The binder covers a surface of ribonuclease HII from Bacillota that is made of several helices, a stretch of beta strand and nearby loops, with nonpolar patches among charged side chains. It is a minibinder of 63 residues in two helices, and every substitution is made in this chain. All structures and effects described here come from computation, with no experimental measurement.

Target sequence: MALRELKGEKLEQELVRLEGMKEYEKAHPDCEMICGLDEAGRGPLAGPVAAGAVILPKDCTLLHLNDSKKLSPARRDALYDEIREKAVAWSVGIVTAEEIDALNILQATYEAMRRAVAGLGVTPDLFLNDALIVPGLPEDKQIKIIKGDAKSVSIAAASIMAKVTRDRMMEEYDRVWPAYGFAKHKGYGTKQHYEAIRENGLCPIHRKTFLKTIH

Starting binder, the first running best: MSEKLKRILKQIRKNIERIKELEAKMESTGDKDKKLVLLFEIGHINYIVNQLLIDAIRELRKQ

Computed backbone of the complex, before any changes:
Amino acid sequence: MALRELKGEKLEQELVRLEGMKEYEKAHPDCEMICGLDEAGRGPLAGPVAAGAVILPKDCTLLHLNDSKKLSPARRDALYDEIREKAVAWSVGIVTAEEIDALNILQATYEAMRRAVAGLGVTPDLFLNDALIVPGLPEDKQIKIIKGDAKSVSIAAASIMAKVTRDRMMEEYDRVWPAYGFAKHKGYGTKQHYEAIRENGLCPIHRKTFLKTIH
Amino acid sequence: MSEKLKRILKQIRKNIERIKELEAKMESTGDKDKKLVLLFEIGHINYIVNQLLIDAIRELRKQ
């Protein structure tokens, strides 16, 4: 179904919804550069973990912005492009399956977030993080928000940047190792994925430490 | 040059530095499968750089 333009009462309702998602940003009016942080891909058996970092302008309106998992692929792609155009700065940090195996998933997630922040090209005044405090970033400048991608426009934007980037990488890997179904399941442990591992063994982007108990 | 354009160019330089790190990893490994994964990661970073170049061109046109 094509993306529809919001008008009239529906537009007004959406603007009210988005204003409600600025609670944390509005609570810190003295912070000019507020960075949203979120990751995608902690749970999959294969592929990278990605972290998005986004700094939005204070008067920014991104219609339909929401938790990336609540959006259609078409809406996520449209918002990805709109975030790139409107953001003060954005970045995605990537940590590979091999690096995940060398670290562990928690430390790899922190590293992806540090890489995302390092790639912004500016120093944020405040970090709004979905559910994590990141070691190596200024602790006194971080706010952990449970379900932050539903409560903060900054975190929601970061979630989209991470999700779209990671999904595109998994589609690329599907062309190299087509036997596993990466384009569909994005590396998650579906029945299809486990069956493909049994039939073909592991490929280079599998997280071997996640799969040590697979026989 | 605008502050946004300066930030975009800085992002491009950071991504190019990451490509160089990945190339060094490729040189240190003899494993063809690992080299292939690193090449795809580099390819993805090049895609991001192309997006940033488009953003930089758009920003320059505003000036």

Problem: What happens when glutamine 11 to methionine and lysine 14 to arginine are made in the first helix?

Solution: Predicted affinity stays about the same, and neither is kept. Met11 gives up hydrogen bonds to the target's Trp90 and Gly119 backbone and rests against Trp90. Arg14 hydrogen-bonds to the backbone of the target's Ala118, which lysine only grazed. Some contacts fade elsewhere, so gains and losses may cancel.

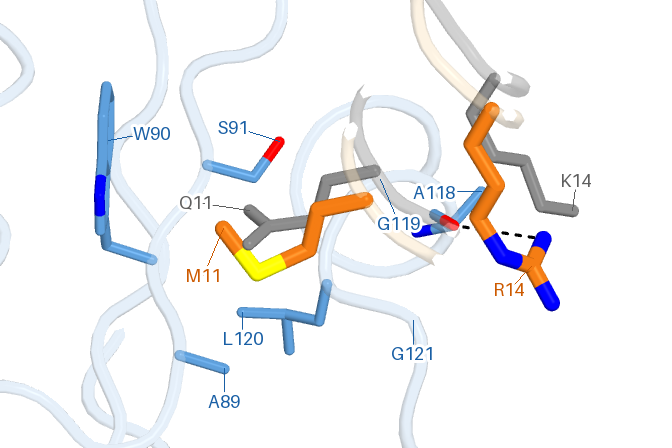
Glutamine 11 to methionine and lysine 14 to arginine near the target's Trp90, Ala118 and Gly119, with old side chains gray, new ones orange and target residues blue. Dashes in these pictures mark polar contacts in a single prediction; the text follows the consensus of the predictions, so the two can differ.

Problem: How does lysine 10 to arginine fare?

Solution: The variant is predicted to bind about as well as the running best, which stays. Lysine only brushes the target's Gly121, while arginine hydrogen-bonds to its backbone. Such a bond may add little where water competes for it.

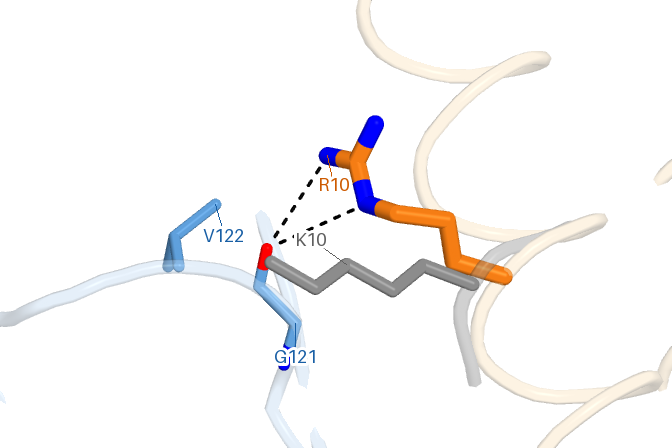
Lysine 10 to arginine beside the target's Gly121 and Val122.

Problem: What comes of pairing glutamine 11 to methionine with glycine 43 to arginine?

Solution: The pair is predicted to improve binding, and both are kept. Met11 trades glutamine's backbone hydrogen bonds for nonpolar contact with the target's Ala89 and Trp90. In the second helix, where glycine had no lasting contact, Arg43 forms a salt bridge with the target's Glu172. Either or both could be responsible.

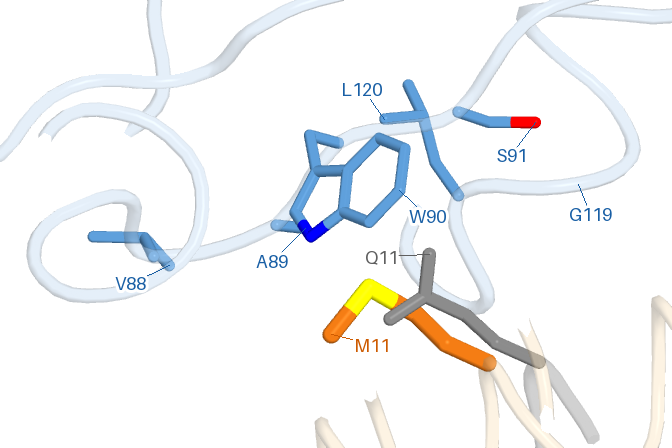
Glutamine 11 to methionine near the target's Ala89 and Trp90.

Problem: What is the effect of glutamine 51 to serine, aspartate 55 to asparagine and arginine 58 to alanine?

Solution: This variant is expected to be a weaker binder and is dropped. All these positions start out near the target's Arg84. Ser51 keeps a hydrogen bond to it but loses glutamine's snug fit, and Asn55 swaps a salt bridge for a bond to its backbone. Ala58 removes a nearby positive charge, apparently without making up for those losses.

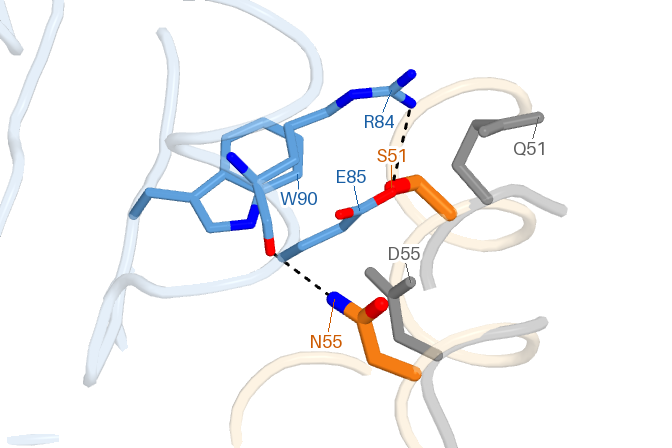
Aspartate 55 to asparagine and glutamine 51 to serine near the target's Arg84 and Glu85.

Problem: Where do lysine 14 to asparagine and glutamate 41 to aspartate lead?

Solution: Predicted affinity falls sharply, and the running best stands. Lys14 lay along the target's Gly119 and Gly121, and Glu41 against its Ile94. The shorter replacements may fail to reach, but the variant cannot be placed reliably on the target, so its contacts are unknown.

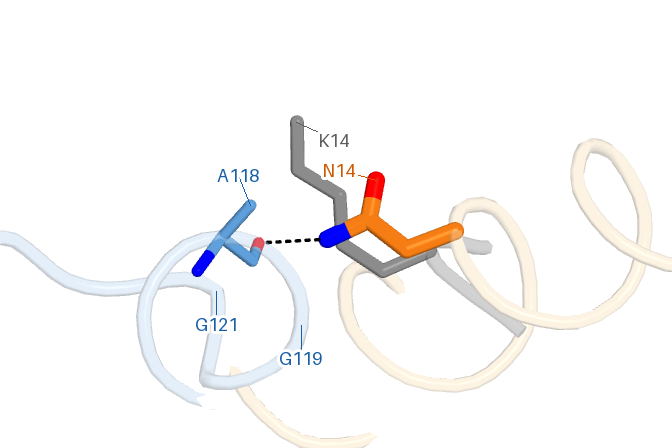
Lysine 14 to asparagine near the target's Gly119 and Gly121.

Problem: What does isoleucine 54 to serine do?

Solution: The variant is predicted to bind better and becomes the running best. Neither side chain has a persistent contact with the target, though the binder's Gln51 gains a hydrogen bond to the target's Tyr80. Any benefit is probably indirect, and the contacts do not settle its cause.

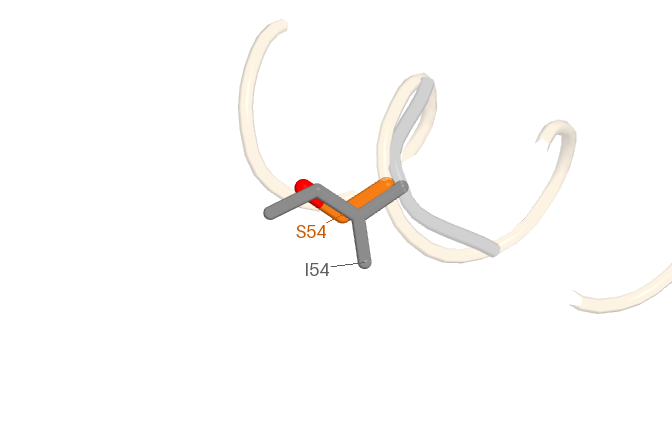
Isoleucine 54 to serine, with no target residue near enough to draw.

Problem: How do glutamate 41 to histidine and glutamine 51 to glutamate work together?

Solution: Predicted affinity rises, and both carry forward. His41 touches the target's Ile94, as glutamate did. Glu51 keeps the hydrogen bond to the target's Tyr80 and adds salt bridges to its Arg84 and Arg168. An acid plausibly suits this positive patch, though the share due to His41 cannot be separated.

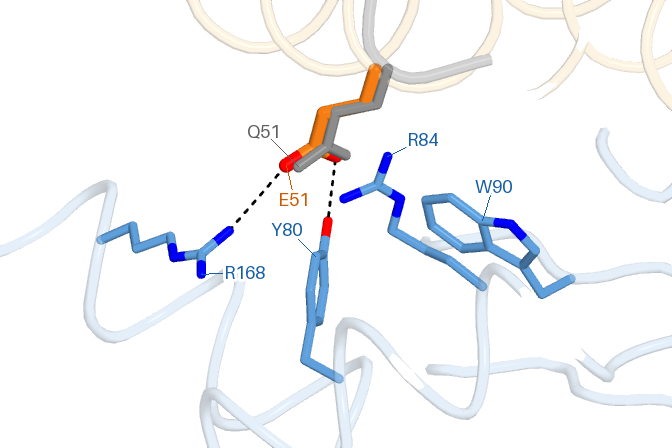
Glutamine 51 to glutamate among the target's Tyr80, Arg84 and Arg168.

Problem: What follows from lysine 4 to proline with arginine 18 to lysine?

Solution: They are predicted to impair binding severely and are discarded. Pro4 loses lysine's hydrogen bond to the target's Glu85 backbone and may disturb the start of the helix. Lys18 leaves the target's Arg115 and hydrogen-bonds to its Ser91 and Val92. Far away, the binder's Val37 loses the target's Pro204 and Ile205, suggesting that the whole binder shifts.

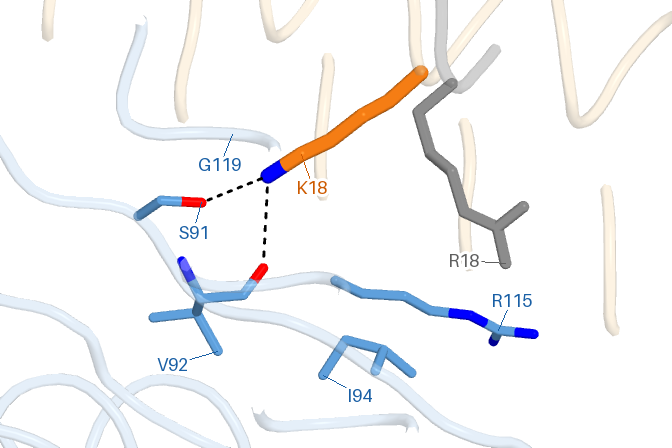
Arginine 18 to lysine near the target's Ser91, Val92 and Arg115.

Problem: What is the result of phenylalanine 40 to proline?

Solution: The variant is expected to be a much weaker binder, so Phe40 stays. Its ring lies against the target's Tyr173 and Val176, whereas proline reaches only Tyr173. Proline also lacks the backbone NH that a helix needs, so it probably distorts the second helix while covering less nonpolar surface.

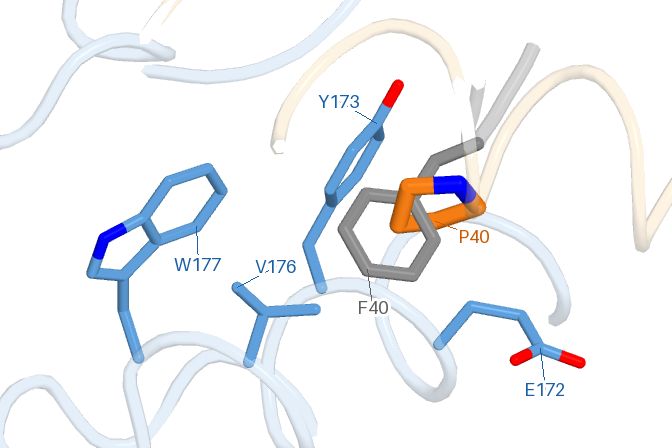
Phenylalanine 40 to proline near the target's Tyr173 and Val176.

Problem: How does the binder respond to arginine 7 to tyrosine and lysine 25 to histidine?

Solution: It is predicted to bind far worse, and neither is retained. Tyr7 exchanges arginine's contacts with the target's Val88 and Val122 for Ala89 and the Leu120 backbone. His25 loses a salt bridge to the target's Glu99. The binder's Met11 and Leu52 both come away from the target's Trp90, perhaps displaced by the bulky new ring.

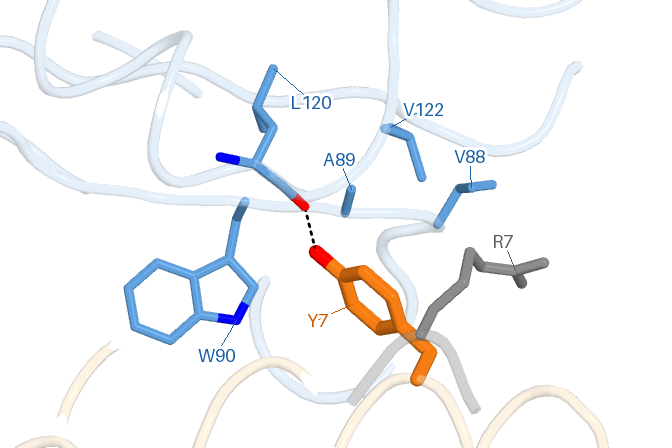
Arginine 7 to tyrosine near the target's Val88, Ala89, Leu120 and Val122.

Problem: What about aspartate 33 to phenylalanine?

Solution: Predicted affinity drops steeply, and Asp33 remains. Both side chains touch the target's Pro204, but with phenylalanine present the binder's Val37 no longer does. The ring may crowd this edge, although the contact changes are too modest to explain so large a fall.

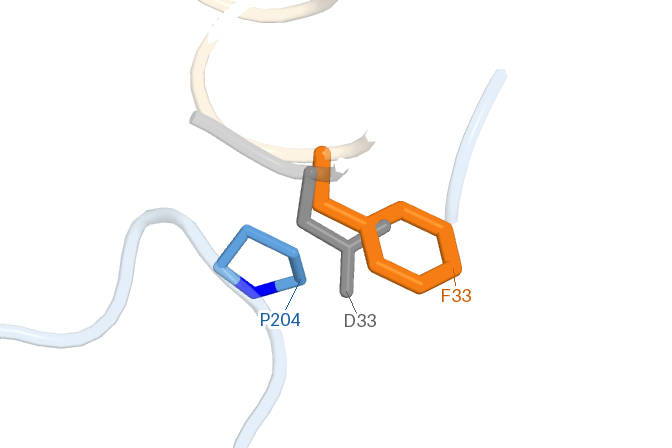
Aspartate 33 to phenylalanine beside the target's Pro204.

Problem: What does methionine 11 to glutamate bring?

Solution: This substitution is predicted to impair binding greatly and is not kept. Methionine sits against the target's Ala89 and Trp90, while the variant yields no dependable bound arrangement. Neutral glutamine was accommodated here, so the likely cost is burying a charge without a partner.

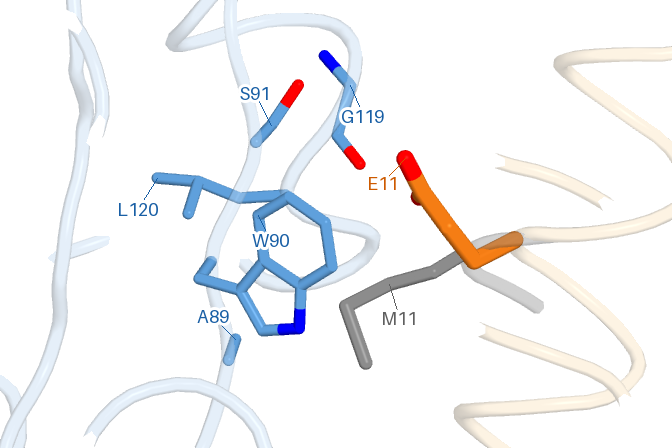
Methionine 11 to glutamate near the target's Ala89 and Trp90.

Problem: How does lysine 14 to arginine fare alone in the current running best?

Solution: The variant is predicted to bind much worse, so Lys14 stays. Arginine again bonds to the target's Ala118 backbone and touches Gly119, but gives up lysine's contact with Gly121. That hardly explains the size of the loss. The same substitution was part of a neutral pair earlier, so its effect seems to depend on the rest of the binder.

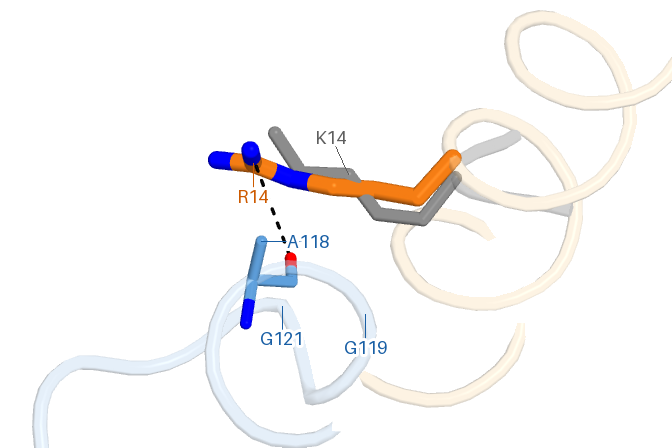
Lysine 14 to arginine near the target's Ala118, Gly119 and Gly121.

Problem: What changes with histidine 44 to methionine?

Solution: The variant is expected to be a stronger binder and takes over as the running best. Met44 keeps histidine's contacts with the target's Thr165 and Met169 and extends to Arg168. A flexible, nonpolar chain probably fits this helical face more closely than a rigid, polar ring.

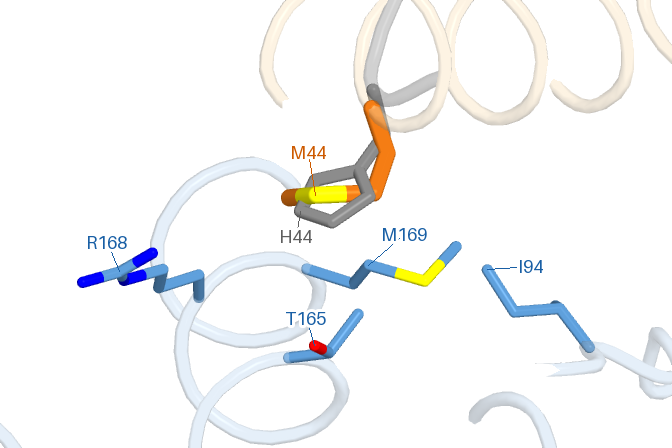
Histidine 44 to methionine near the target's Thr165, Arg168 and Met169.

Problem: What results from arginine 7 to isoleucine, phenylalanine 40 to leucine and tyrosine 47 to arginine?

Solution: Together they are predicted to improve binding, and all are kept. Ile7 touches the target's Ala89 and Val122 as well as Val88. Leu40 retains the target's Tyr173 and Val176 and trades Glu172 for Trp177. Arg47 lies against the target's Arg168 despite their like charges, where tyrosine had no stable contact. Better nonpolar fit may outweigh that repulsion and the loss of the salt bridge from the binder's Glu51 to the target's Arg84, but no substitution is tested alone.

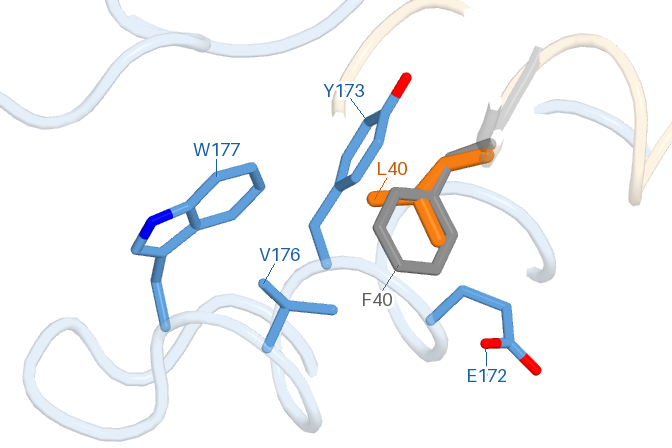
Phenylalanine 40 to leucine near the target's Tyr173, Val176 and Trp177.

Problem: What is the effect of lysine 4 to glycine with leucine 36 to aspartate?

Solution: Predicted affinity is essentially unchanged, as is the running best. Gly4 loses hydrogen bonds to the target's Glu85 and Ala87 backbone, and Asp36 loses leucine's contact with its Trp177. These contacts appear dispensable, though the binder's Val37 regains the target's Pro204 and may compensate.

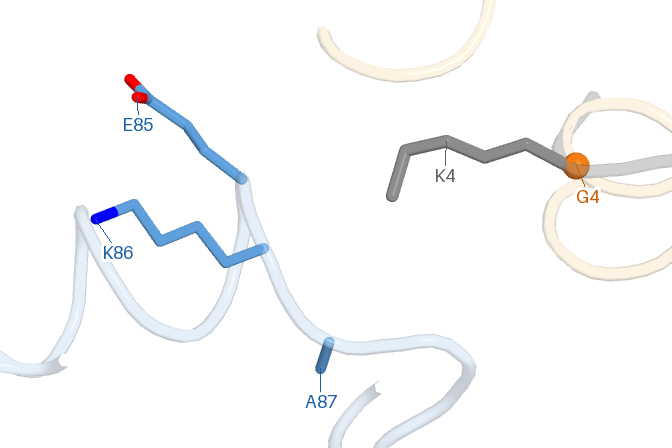
Lysine 4 to glycine near the target's Glu85 and Ala87.

Problem: How do methionine 11 to leucine and aspartate 55 to tryptophan turn out?

Solution: The variant is expected to be a far weaker binder and is set aside. Leu11 leaves the target's Ala89 and Trp90 for Leu120, and the binder's Ile7 loses the target's Ala89 and Val122. Trp55 leans on the target's Arg84 and Glu85 but forfeits aspartate's salt bridge. A poorer fit of branched leucine, the lost charge or both may be responsible.

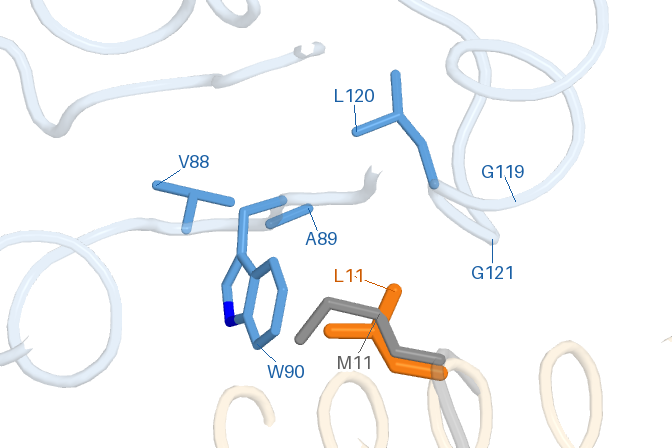
Methionine 11 to leucine near the target's Ala89, Trp90 and Leu120.

The best design overall carries Ile7, Met11, Leu40, His41, Arg43, Met44, Arg47, Glu51 and Ser54. It is predicted to bind far better than the starting binder, and its interface is modelled with confidence.

Final sequence: MSEKLKIILKMIRKNIERIKELEAKMESTGDKDKKLVLLLHIRMINRIVNELLSDAIRELRKQ

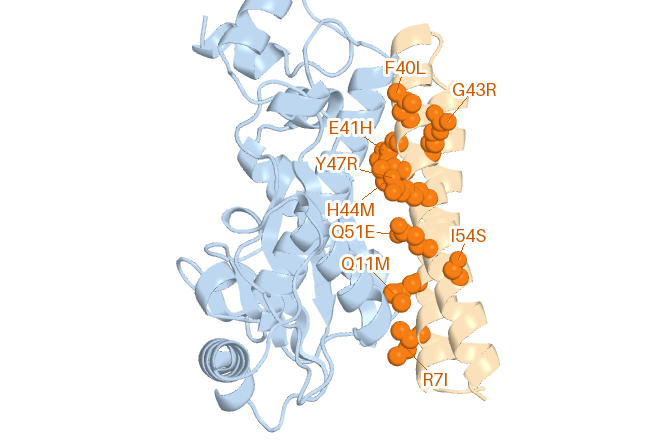
The final complex, with the target pale blue, the binder pale orange and the side chains that differ from the start as orange spheres.

The predictions favor nonpolar side chains of well-matched shape on two patches of this target. Around its Val88, Ala89 and Trp90, these are the binder's Ile7 and Met11, supported by Ile48 and Leu52. Along the target's surface from Thr165 to Trp177, they are Met44 and Leu40. Complementary charges flank them: the binder's Glu51 and Asp55 meet the target's Arg168 and Arg84, Arg43 meets its Glu172, and Lys34 its Glu98. Lysine is preferred at binder position 14, along the target's Gly119 and Gly121, and serine over isoleucine at 54. Several of these choices are supported only as parts of combinations.

The predictions disfavor an acid at binder position 11, proline at 40 and phenylalanine at 33. Less certainly, they also argue against tyrosine at 7, leucine at 11, proline at 4 and removing the acid at 55. An extra hydrogen bond to the target's backbone is not enough by itself to raise predicted affinity.